Engineer: The target is Plasmid stabilization system.

Target sequence: MTGYDFHPEARFDLDEIWEFIRADNLDAADRMIAEILSRIRALVPFPGQGHRRPDLTSRPLRFILVREYLIAYAPDEKPLWVVAVMHGRRSPRVMAAILRSREGRA

Starting nanobody, numbered sequentially like the target: EVQLVESGGGLVQPGRSLTLSCAASGSNFSRYPFGWYRQAPGKQRELVAAIGDVRTRYADSVKGRFTISRDNAKNSIYLQMNSLRPEDTALYYCARLVTFGPADNYWGQGTQVTVSS

Folding the sequences together gives this model.
């Protein structure tokens, strides 16, 4: 067990990132994904290290930034639950809408 | 642990259709993405289709012919395969997708699809 799991759509967020970068540089795409996964793995023993974003969500989510990508996760879930991996230059309104679309999962 | 059981494979003529099914055991089925992979003799296992909550993804070779779907109430994943070709012949595996890439997936035992005259 890795100590974390992805929301199904967050797994597809990674696919989109990889496909976008791969079009120009496959090695860079693999390195970016590896870096994102490494930072998520580092959250498992210290899930509180991210910051809150009340402008984006009222849910008890925390956020870390990995290069230009904002990672939203639920620190109190076991295993740790990664909700989204979003480009950090997206508007807060768009990011909030993404997070709202992923909160209804039972 | 998750257990995945595929069914629906068989021998069919080119141009025909098959539906593969995968029954998943374990908790929290709706929380996970799933996919179908296939492996032809002498080739590496390749992704055919993947399904998350709302998005799907298909290999270029099957787009327009194959459709992946899921039924969270039945803990089941399906692959509708239309317009089958001989090059679709392979052992088809259901998978629960864990991270990026196939190494960490949970796998079923596979179901054989053979497309031949």
């Amino acid at each position: 067990m890795t100590g974390y799991d992805f929301h199904p759509e967050a797994r597809f967020d990674l696919d989109e990132i990889w496909e976008f970068i791969r079009a120009d540089n496959l090695d860079a795409a693999d390195r970016m994904i590896a870096e994102i996964l490494s930072r998520i793995r580092a959250l498992v023993p210290f899930p509180g290290q991210g910051h809150r974003r009340p402008d984006l969500t009222s849910r008890p989510l925390r956020f870390i930034l990995v290069r230009e990508y904002l990672i939203a996760y639920a620190p109190d879930e076991k295993p740790l639950w990664v909700v989204a991996v979003m480009h950090g230059r997206r508007s807060p309104r768009v990011m909030a809408a993404i997070l709202r679309s992923r909160e209804g999962r039972a | 642990e998750v257990q995945l059981v595929e069914s629906g494979g068989g021998l069919v003529q080119p141009g025909r259709s098959l539906t593969l099914s995968c029954a998943a055991s374990g908790s929290n089925f709706s929380r996970y993405p799933f996919g179908w992979y296939r492996q032809a003799p002498g080739k590496q296992r390749e992704l055919v289709a993947a399904i998350g909550d709302v998005r799907t993804r298909y290999a270029d070779s099957v787009k327009g012919r194959f459709t992946i779907s899921r039924d969270n109430a039945k803990n089941s994943i399906y692959l509708q395969m239309n317009s089958l070709r001989p090059e679709d012949t392979a052992l088809y595996y259901c998978a629960r997708l864990v991270t990026f890439g196939p190494a960490d997936n949970y796998w079923g035992q596979g179901t054989q699809v053979t497309v031949s005259s």

Analyst: Every structure and binding outcome here is a computational prediction, and none comes from an assay.

Engineer: The first step is p.Gly52Leu/p.Phe100Tyr. Binder Gly52, in CDR2, grazes target Pro8, Glu9 and Phe12, while Phe100, in CDR3, rests against target Arg11, Leu14, Asp15, Trp18 and Ile33. Would you expect this to help engagement?

Analyst: No, it should hinder engagement, so the start remains the running best. No reliable pose emerges. Either leucine's bulk or a hydroxyl among nonpolar side chains could be responsible.

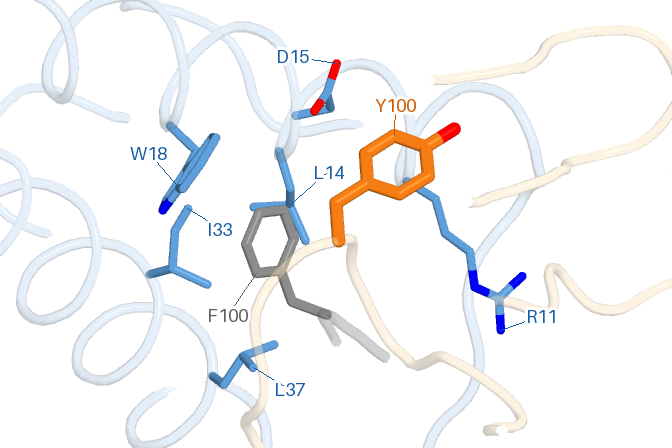
Binder p.Phe100Tyr, with the old side chain gray, the new one orange, and target residues including Leu14, Trp18 and Ile33 blue. Throughout, dashed lines are the polar contacts of just the one model drawn; the text goes by what most predictions agree on, which may be fewer bonds.

Engineer: Binder Arg31, in CDR1, pairs with target Glu77 and leans on Trp81. Binder Asp53 pairs with target Arg105 and hydrogen-bonds through its backbone to Glu9. After p.Arg31Phe/p.Asp53Ser, does it bind more or less avidly?

Analyst: Less avidly, the prediction suggests. The binder cannot be placed with confidence, but removing charged partners from both salt bridges is a plausible cost.

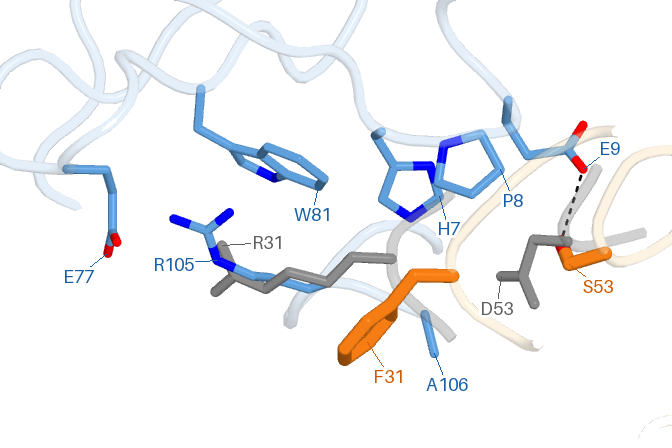
Binder p.Arg31Phe/p.Asp53Ser with target Glu9, Glu77, Trp81 and Arg105.

Engineer: Binder Arg55, in CDR2, forms salt bridges with target Glu9, Asp13 and Glu16 and lies against Phe12, though near the like-charged Arg102. If p.Arg55Asn were made, would binding suffer?

Analyst: Yes, predicted binding would suffer greatly, with no dependable pose. Short, neutral asparagine presumably cannot replace arginine across that acidic stretch of helix.

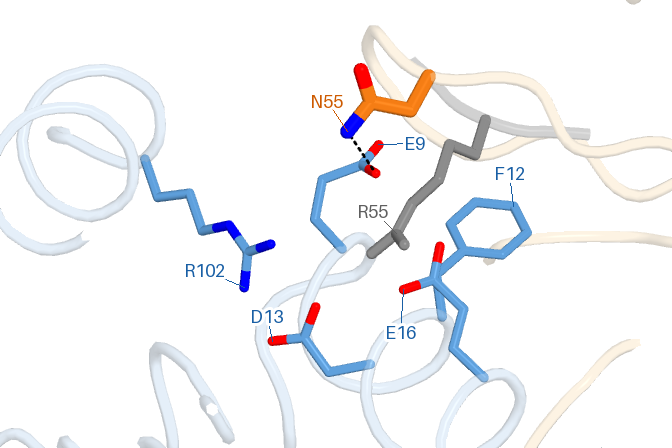
Binder p.Arg55Asn with target Glu9, Phe12, Asp13 and Glu16.

Engineer: Binder Ser30, in CDR1, only brushes target Pro8 and Arg105. Is binding gained or reduced with p.Ser30Thr?

Analyst: Neither; it is predicted to be about unchanged, and serine stays. Threonine brushes the same residues, so its extra methyl probably finds little to do.

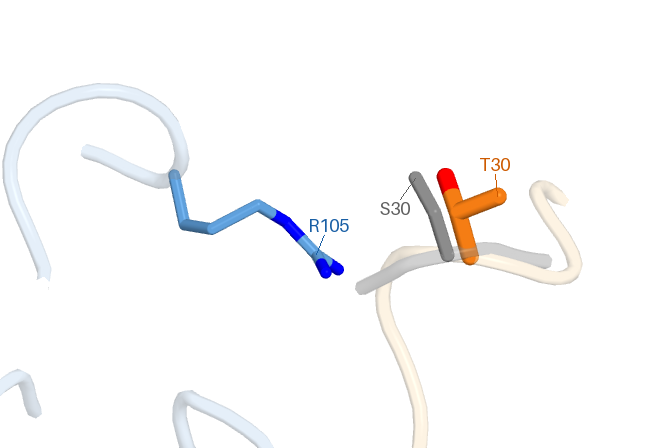
Binder p.Ser30Thr with target Arg105.

Engineer: Binder Ile51 skims target Phe12, and Gly52 skims target Pro8, Glu9 and Phe12. What is the expected outcome of p.Ile51Leu/p.Gly52Ser relative to the running best?

Analyst: Likely much impaired, and the pose is uncertain. Glycine may let CDR2 approach the helix closely, although the leucine could also be at fault.

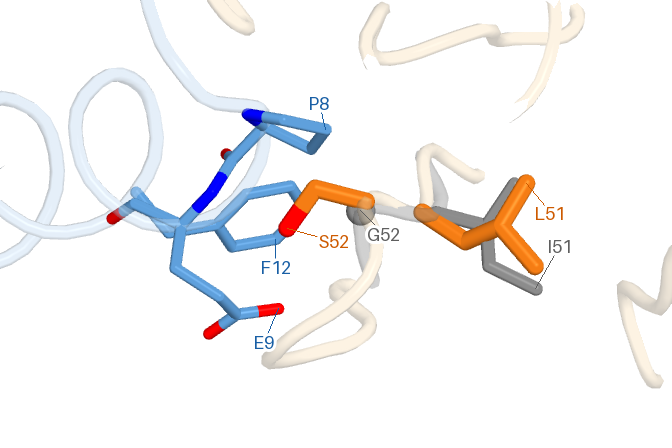
Binder p.Ile51Leu/p.Gly52Ser, laid onto the earlier pose, with target Pro8, Glu9 and Phe12.

Engineer: Binder Tyr32, in CDR1, touches and hydrogen-bonds to target Asp5, while Ile51 hardly reaches target Phe12. Should p.Tyr32His/p.Ile51Gly help engagement?

Analyst: No, it should hinder it. Without a trustworthy pose, I can only suggest that histidine falls short of Asp5 or that glycine loosens CDR2.

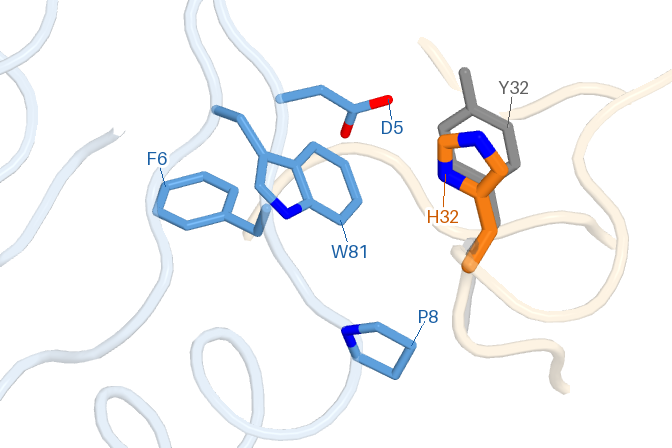
Binder p.Tyr32His with target Asp5, Phe6, Pro8 and Trp81.

Engineer: Binder Thr99, in CDR3, sits against target Tyr4, and its backbone hydrogen-bonds to Arg11. Is binding more or less avid after p.Thr99Gly?

Analyst: More avid, as modelled, and this becomes the running best. Glycine keeps the backbone bond, while the Tyr4 contact and binder Tyr32's bond to target Asp5 disappear. Those losses don't explain a gain; perhaps the loop bends more easily.

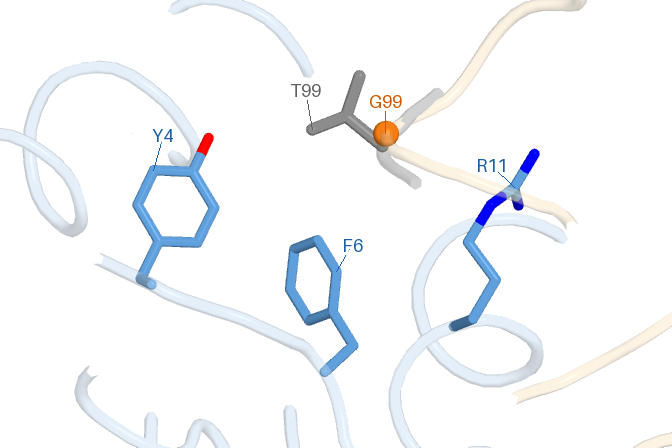
Binder p.Thr99Gly with target Tyr4, Phe6 and Arg11.

Engineer: Binder Asp53 still meets target Glu9 and Arg105. Binder Phe100 contacts target Arg11, Leu14, Asp15, Trp18 and Ile33. Would binding suffer with p.Asp53Asn/p.Phe100Met?

Analyst: No, predicted binding would improve, and both substitutions are carried forward. The pose shifts: Asn53 keeps the backbone bond to target Glu9 without the Arg105 salt bridge, and Met100 reaches target Leu37. Binder Tyr37 gains a hydrogen bond to target Glu19, while binder Arg31 loses its partners. Flexible methionine may suit the nonpolar patch, but this step cannot divide the credit.

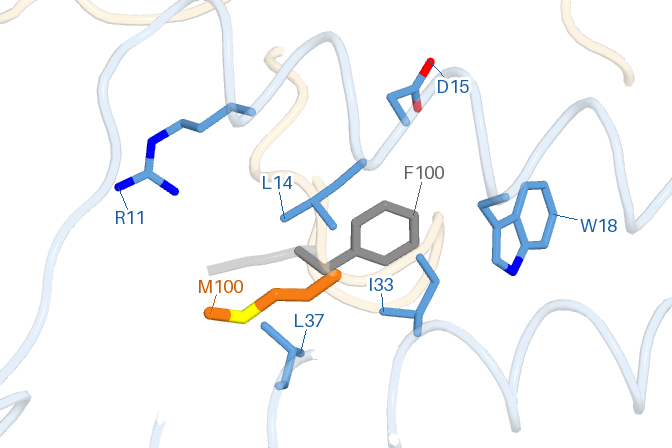
Binder p.Phe100Met with target Leu14, Trp18, Ile33 and Leu37.

Engineer: Binder Pro33, in CDR1, now rests on target Arg11 and Phe12, and Met100 on target Leu37. Is binding gained or reduced with p.Pro33Leu/p.Met100Phe?

Analyst: Greatly reduced, in the prediction. Leu33 adds target Pro8, and Phe100 adds target Arg11, Leu14 and Ile33, but binder Tyr37 and Leu47 lose target Glu19. The bulkier pair may seat the binder less well despite touching more.

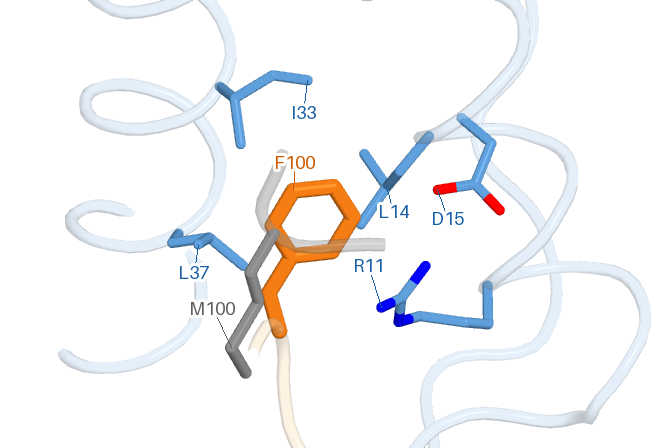
Binder p.Met100Phe with target Arg11, Leu14, Ile33 and Leu37.

Engineer: Binder Leu97, in CDR3, lies against target Asp15. How should p.Leu97Phe compare with the running best?

Analyst: Binding is expected to be impaired. Phenylalanine meets the same Asp15, so the contacts offer no clear explanation.

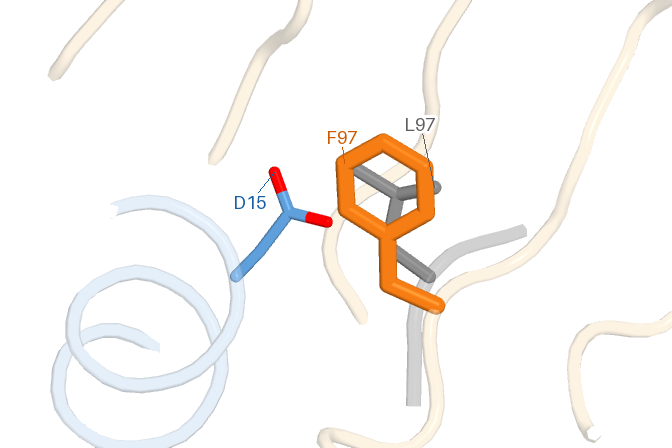
Binder p.Leu97Phe with target Asp15.

Engineer: With binder Met100 touching target Leu37, would you expect p.Met100Phe alone to help engagement?

Analyst: No, it should hinder it severely. The ring meets target Leu14, Asp15 and Ile33 but leaves Leu37. This isolates a preference for methionine in this background, probably because an unbranched, flexible chain fits where a rigid ring cannot.

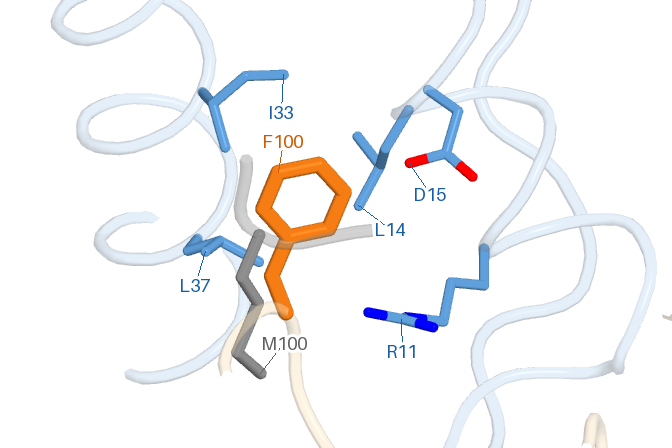
Binder p.Met100Phe with target Leu14, Asp15, Ile33 and Leu37.

Engineer: Binder Tyr32 leans on target Arg11, and Pro33 on target Arg11 and Phe12. After p.Tyr32Lys/p.Pro33Ala, does it bind more or less avidly?

Analyst: More avidly, by prediction, making this the running best. The pose shifts, with Ala33 against target Pro8 and Lys32 just grazing it. Binder Arg31 regains target Glu77 and Trp81, and binder Asn53 also meets Pro8, though some contacts with target Trp18 and Glu19 go. A less bulky CDR1 may settle more easily, but neither substitution is isolated.

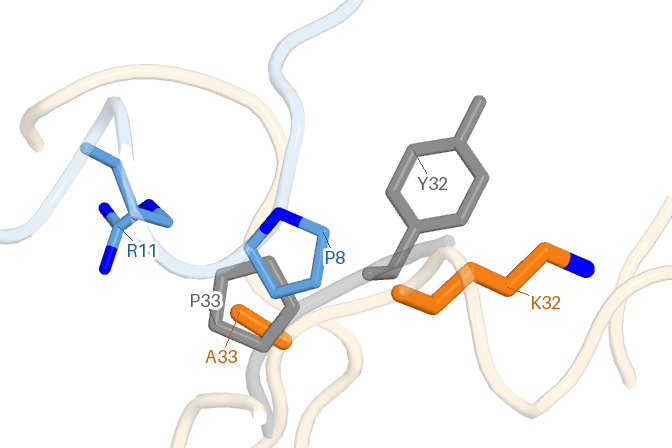
Binder p.Tyr32Lys/p.Pro33Ala with target Pro8 and Arg11, the old binder laid onto the new pose.

Engineer: Binder Asn53 touches target Pro8, Glu9 and Ala106, with a backbone bond to Glu9. If p.Asn53Ser were made, would binding suffer?

Analyst: No, it is predicted to hold roughly steady, and asparagine stays. Serine keeps Pro8 and the backbone bond, and adds a hydrogen bond to Glu9 that may offset the lost packing.

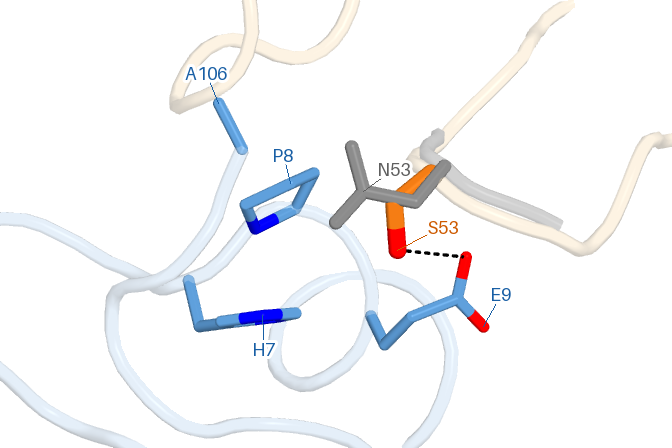
Binder p.Asn53Ser with target Pro8, Glu9 and Ala106.

Engineer: Binder Ala33 sits on target Pro8, and Gly52 lightly touches target Pro8, Glu9 and Phe12. Is binding gained or reduced with p.Ala33Arg/p.Gly52Ser?

Analyst: Sharply reduced, as computed, with no credible pose. Arginine may crowd the helix or repel target Arg11. Every Gly52 replacement so far has also fared worse, though always alongside another substitution.

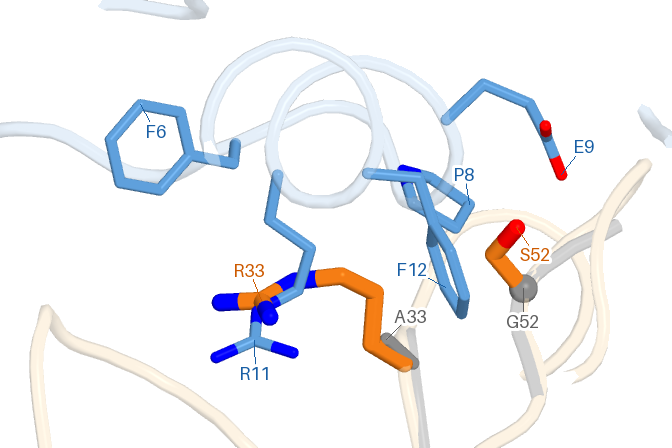
Binder p.Ala33Arg/p.Gly52Ser, laid onto the earlier pose, with target Pro8, Glu9, Arg11 and Phe12.

Engineer: In CDR2, binder Val54 touches target Glu9 and bonds to it through the backbone, while Arg57 forms salt bridges with target Asp15 and Glu19. What do you expect from p.Val54Tyr/p.Arg57Glu?

Analyst: Likely impaired relative to the running best. Tyr54 preserves the Glu9 contacts, but Glu57 brings negative charge near Asp15 and Glu19, and binder Met100 loses its contact with Asp15. Repulsion is the likelier cause, though tyrosine may contribute.

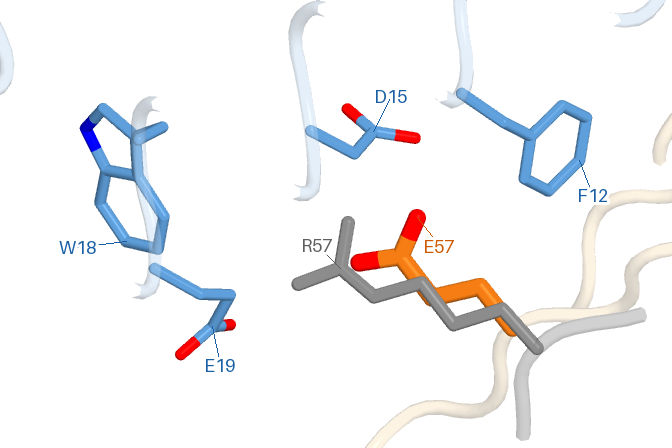
Binder p.Arg57Glu with target Phe12, Asp15, Trp18 and Glu19.

Engineer: In CDR3, binder Arg96 pairs with target Asp5, and the Gly99 backbone bonds to target Arg11. Would p.Arg96Pro/p.Gly99Val help engagement?

Analyst: No, it is expected to hinder it badly. Pro96 makes no lasting contact, and Val99 trades the backbone bond for contact with target Leu14. Binder Arg31 loses its salt bridge, and Met100 leaves target Leu14 and Asp15. Both substitutions restrict the backbone and may reshape the loop.

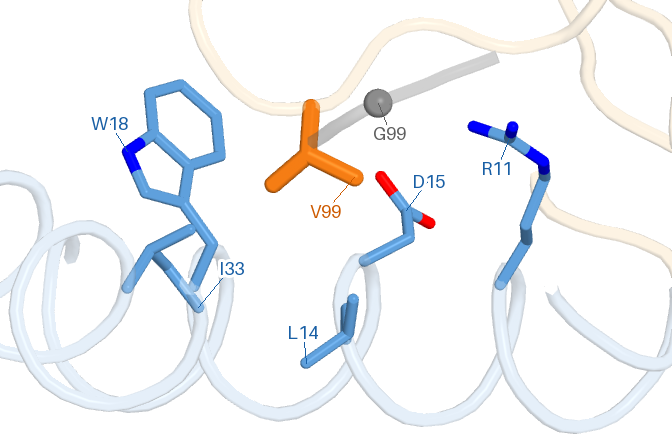
Binder p.Gly99Val with target Arg11, Leu14 and Asp15, the old binder laid onto the new pose.

Engineer: Binder Ala33 and Asn53 both rest on target Pro8, with Asn53 also meeting target Glu9 and Ala106. Is binding more or less avid after p.Ala33Ile/p.Asn53Arg?

Analyst: Far less avid, the prediction says, and the placement is unresolved. Larger side chains probably overfill the space around Pro8.

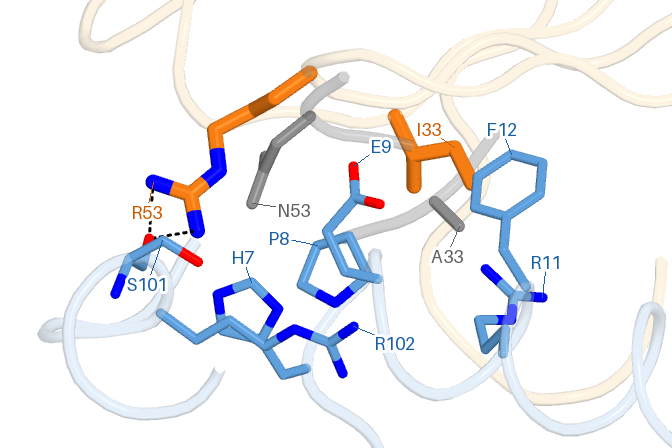
Binder p.Ala33Ile/p.Asn53Arg with target Pro8, Glu9, Arg11 and Arg102.

Engineer: Binder Arg57 pairs with target Asp15 and Glu19, and Met100 nestles among target Arg11, Leu14, Asp15, Ile33 and Leu37. Would binding suffer with p.Arg57Tyr/p.Met100Glu?

Analyst: Yes, modelled binding would suffer heavily. Tyr57 only skims target Phe12 and Glu19. Glu100 keeps target Leu37, hydrogen-bonds to Tyr4 and pairs with Arg41, while binder Arg31 loses its partners. The new polar contacts apparently cannot repay the lost salt bridges and nonpolar packing.

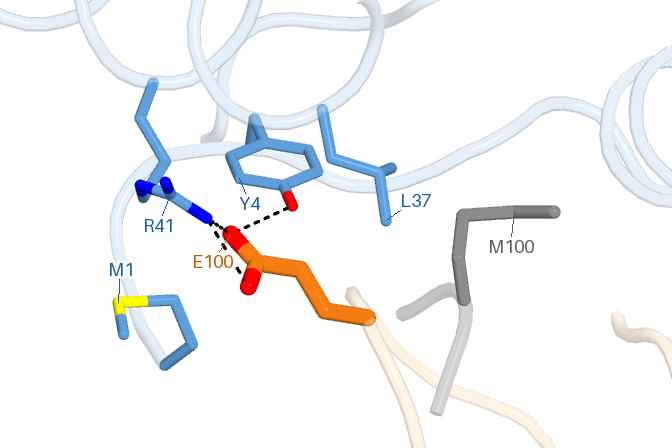
Binder p.Met100Glu with target Tyr4, Leu37 and Arg41, the old binder laid onto the new pose.

Engineer: Which design is best overall?

Analyst: The one carrying p.Tyr32Lys/p.Pro33Ala/p.Asp53Asn/p.Thr99Gly/p.Phe100Met. It is predicted to bind far better than the start, with moderate confidence in its interface.

Its sequence: EVQLVESGGGLVQPGRSLTLSCAASGSNFSRKAFGWYRQAPGKQRELVAAIGNVRTRYADSVKGRFTISRDNAKNSIYLQMNSLRPEDTALYYCARLVGMGPADNYWGQGTQVTVSS

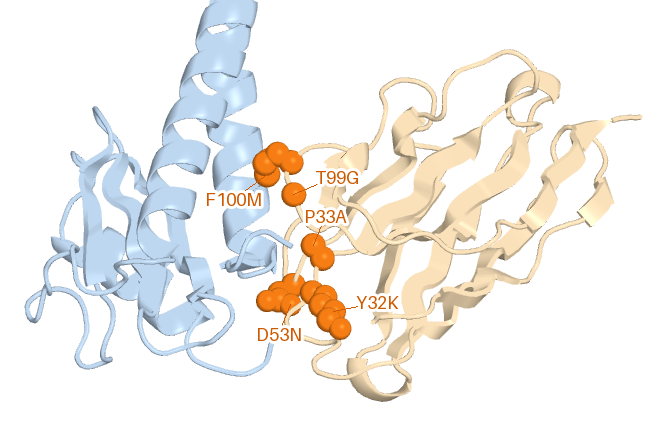
The final complex, with the target pale blue, the binder pale orange and side chains that differ from the start as orange spheres.

Engineer: What does this target want from a binder?

Analyst: The predictions favor positive charge along its acidic helix: binder Arg55 facing target Glu9, Asp13 and Glu16, and binder Arg57 facing target Asp15 and Glu19. Binder Arg31 and Arg96 add salt bridges to target Glu77 and Asp5, respectively. The case for Arg55 is clearest, since it is replaced on its own.

They also favor flexible, nonpolar methionine at binder position 100, against target Leu14, Ile33 and Leu37, with glycine at 99 and leucine over phenylalanine at 97. Near target Pro8 and Glu9, compact binder residues seem best: alanine at 33, glycine at 52, and asparagine or serine at 53, where the CDR2 backbone bonds to Glu9. The evidence at 33 and 52 comes only from paired substitutions.

The predictions argue against removing those arginines, placing an acid opposite the acidic helix, crowding target Pro8, or putting an aromatic ring or glutamate at binder position 100.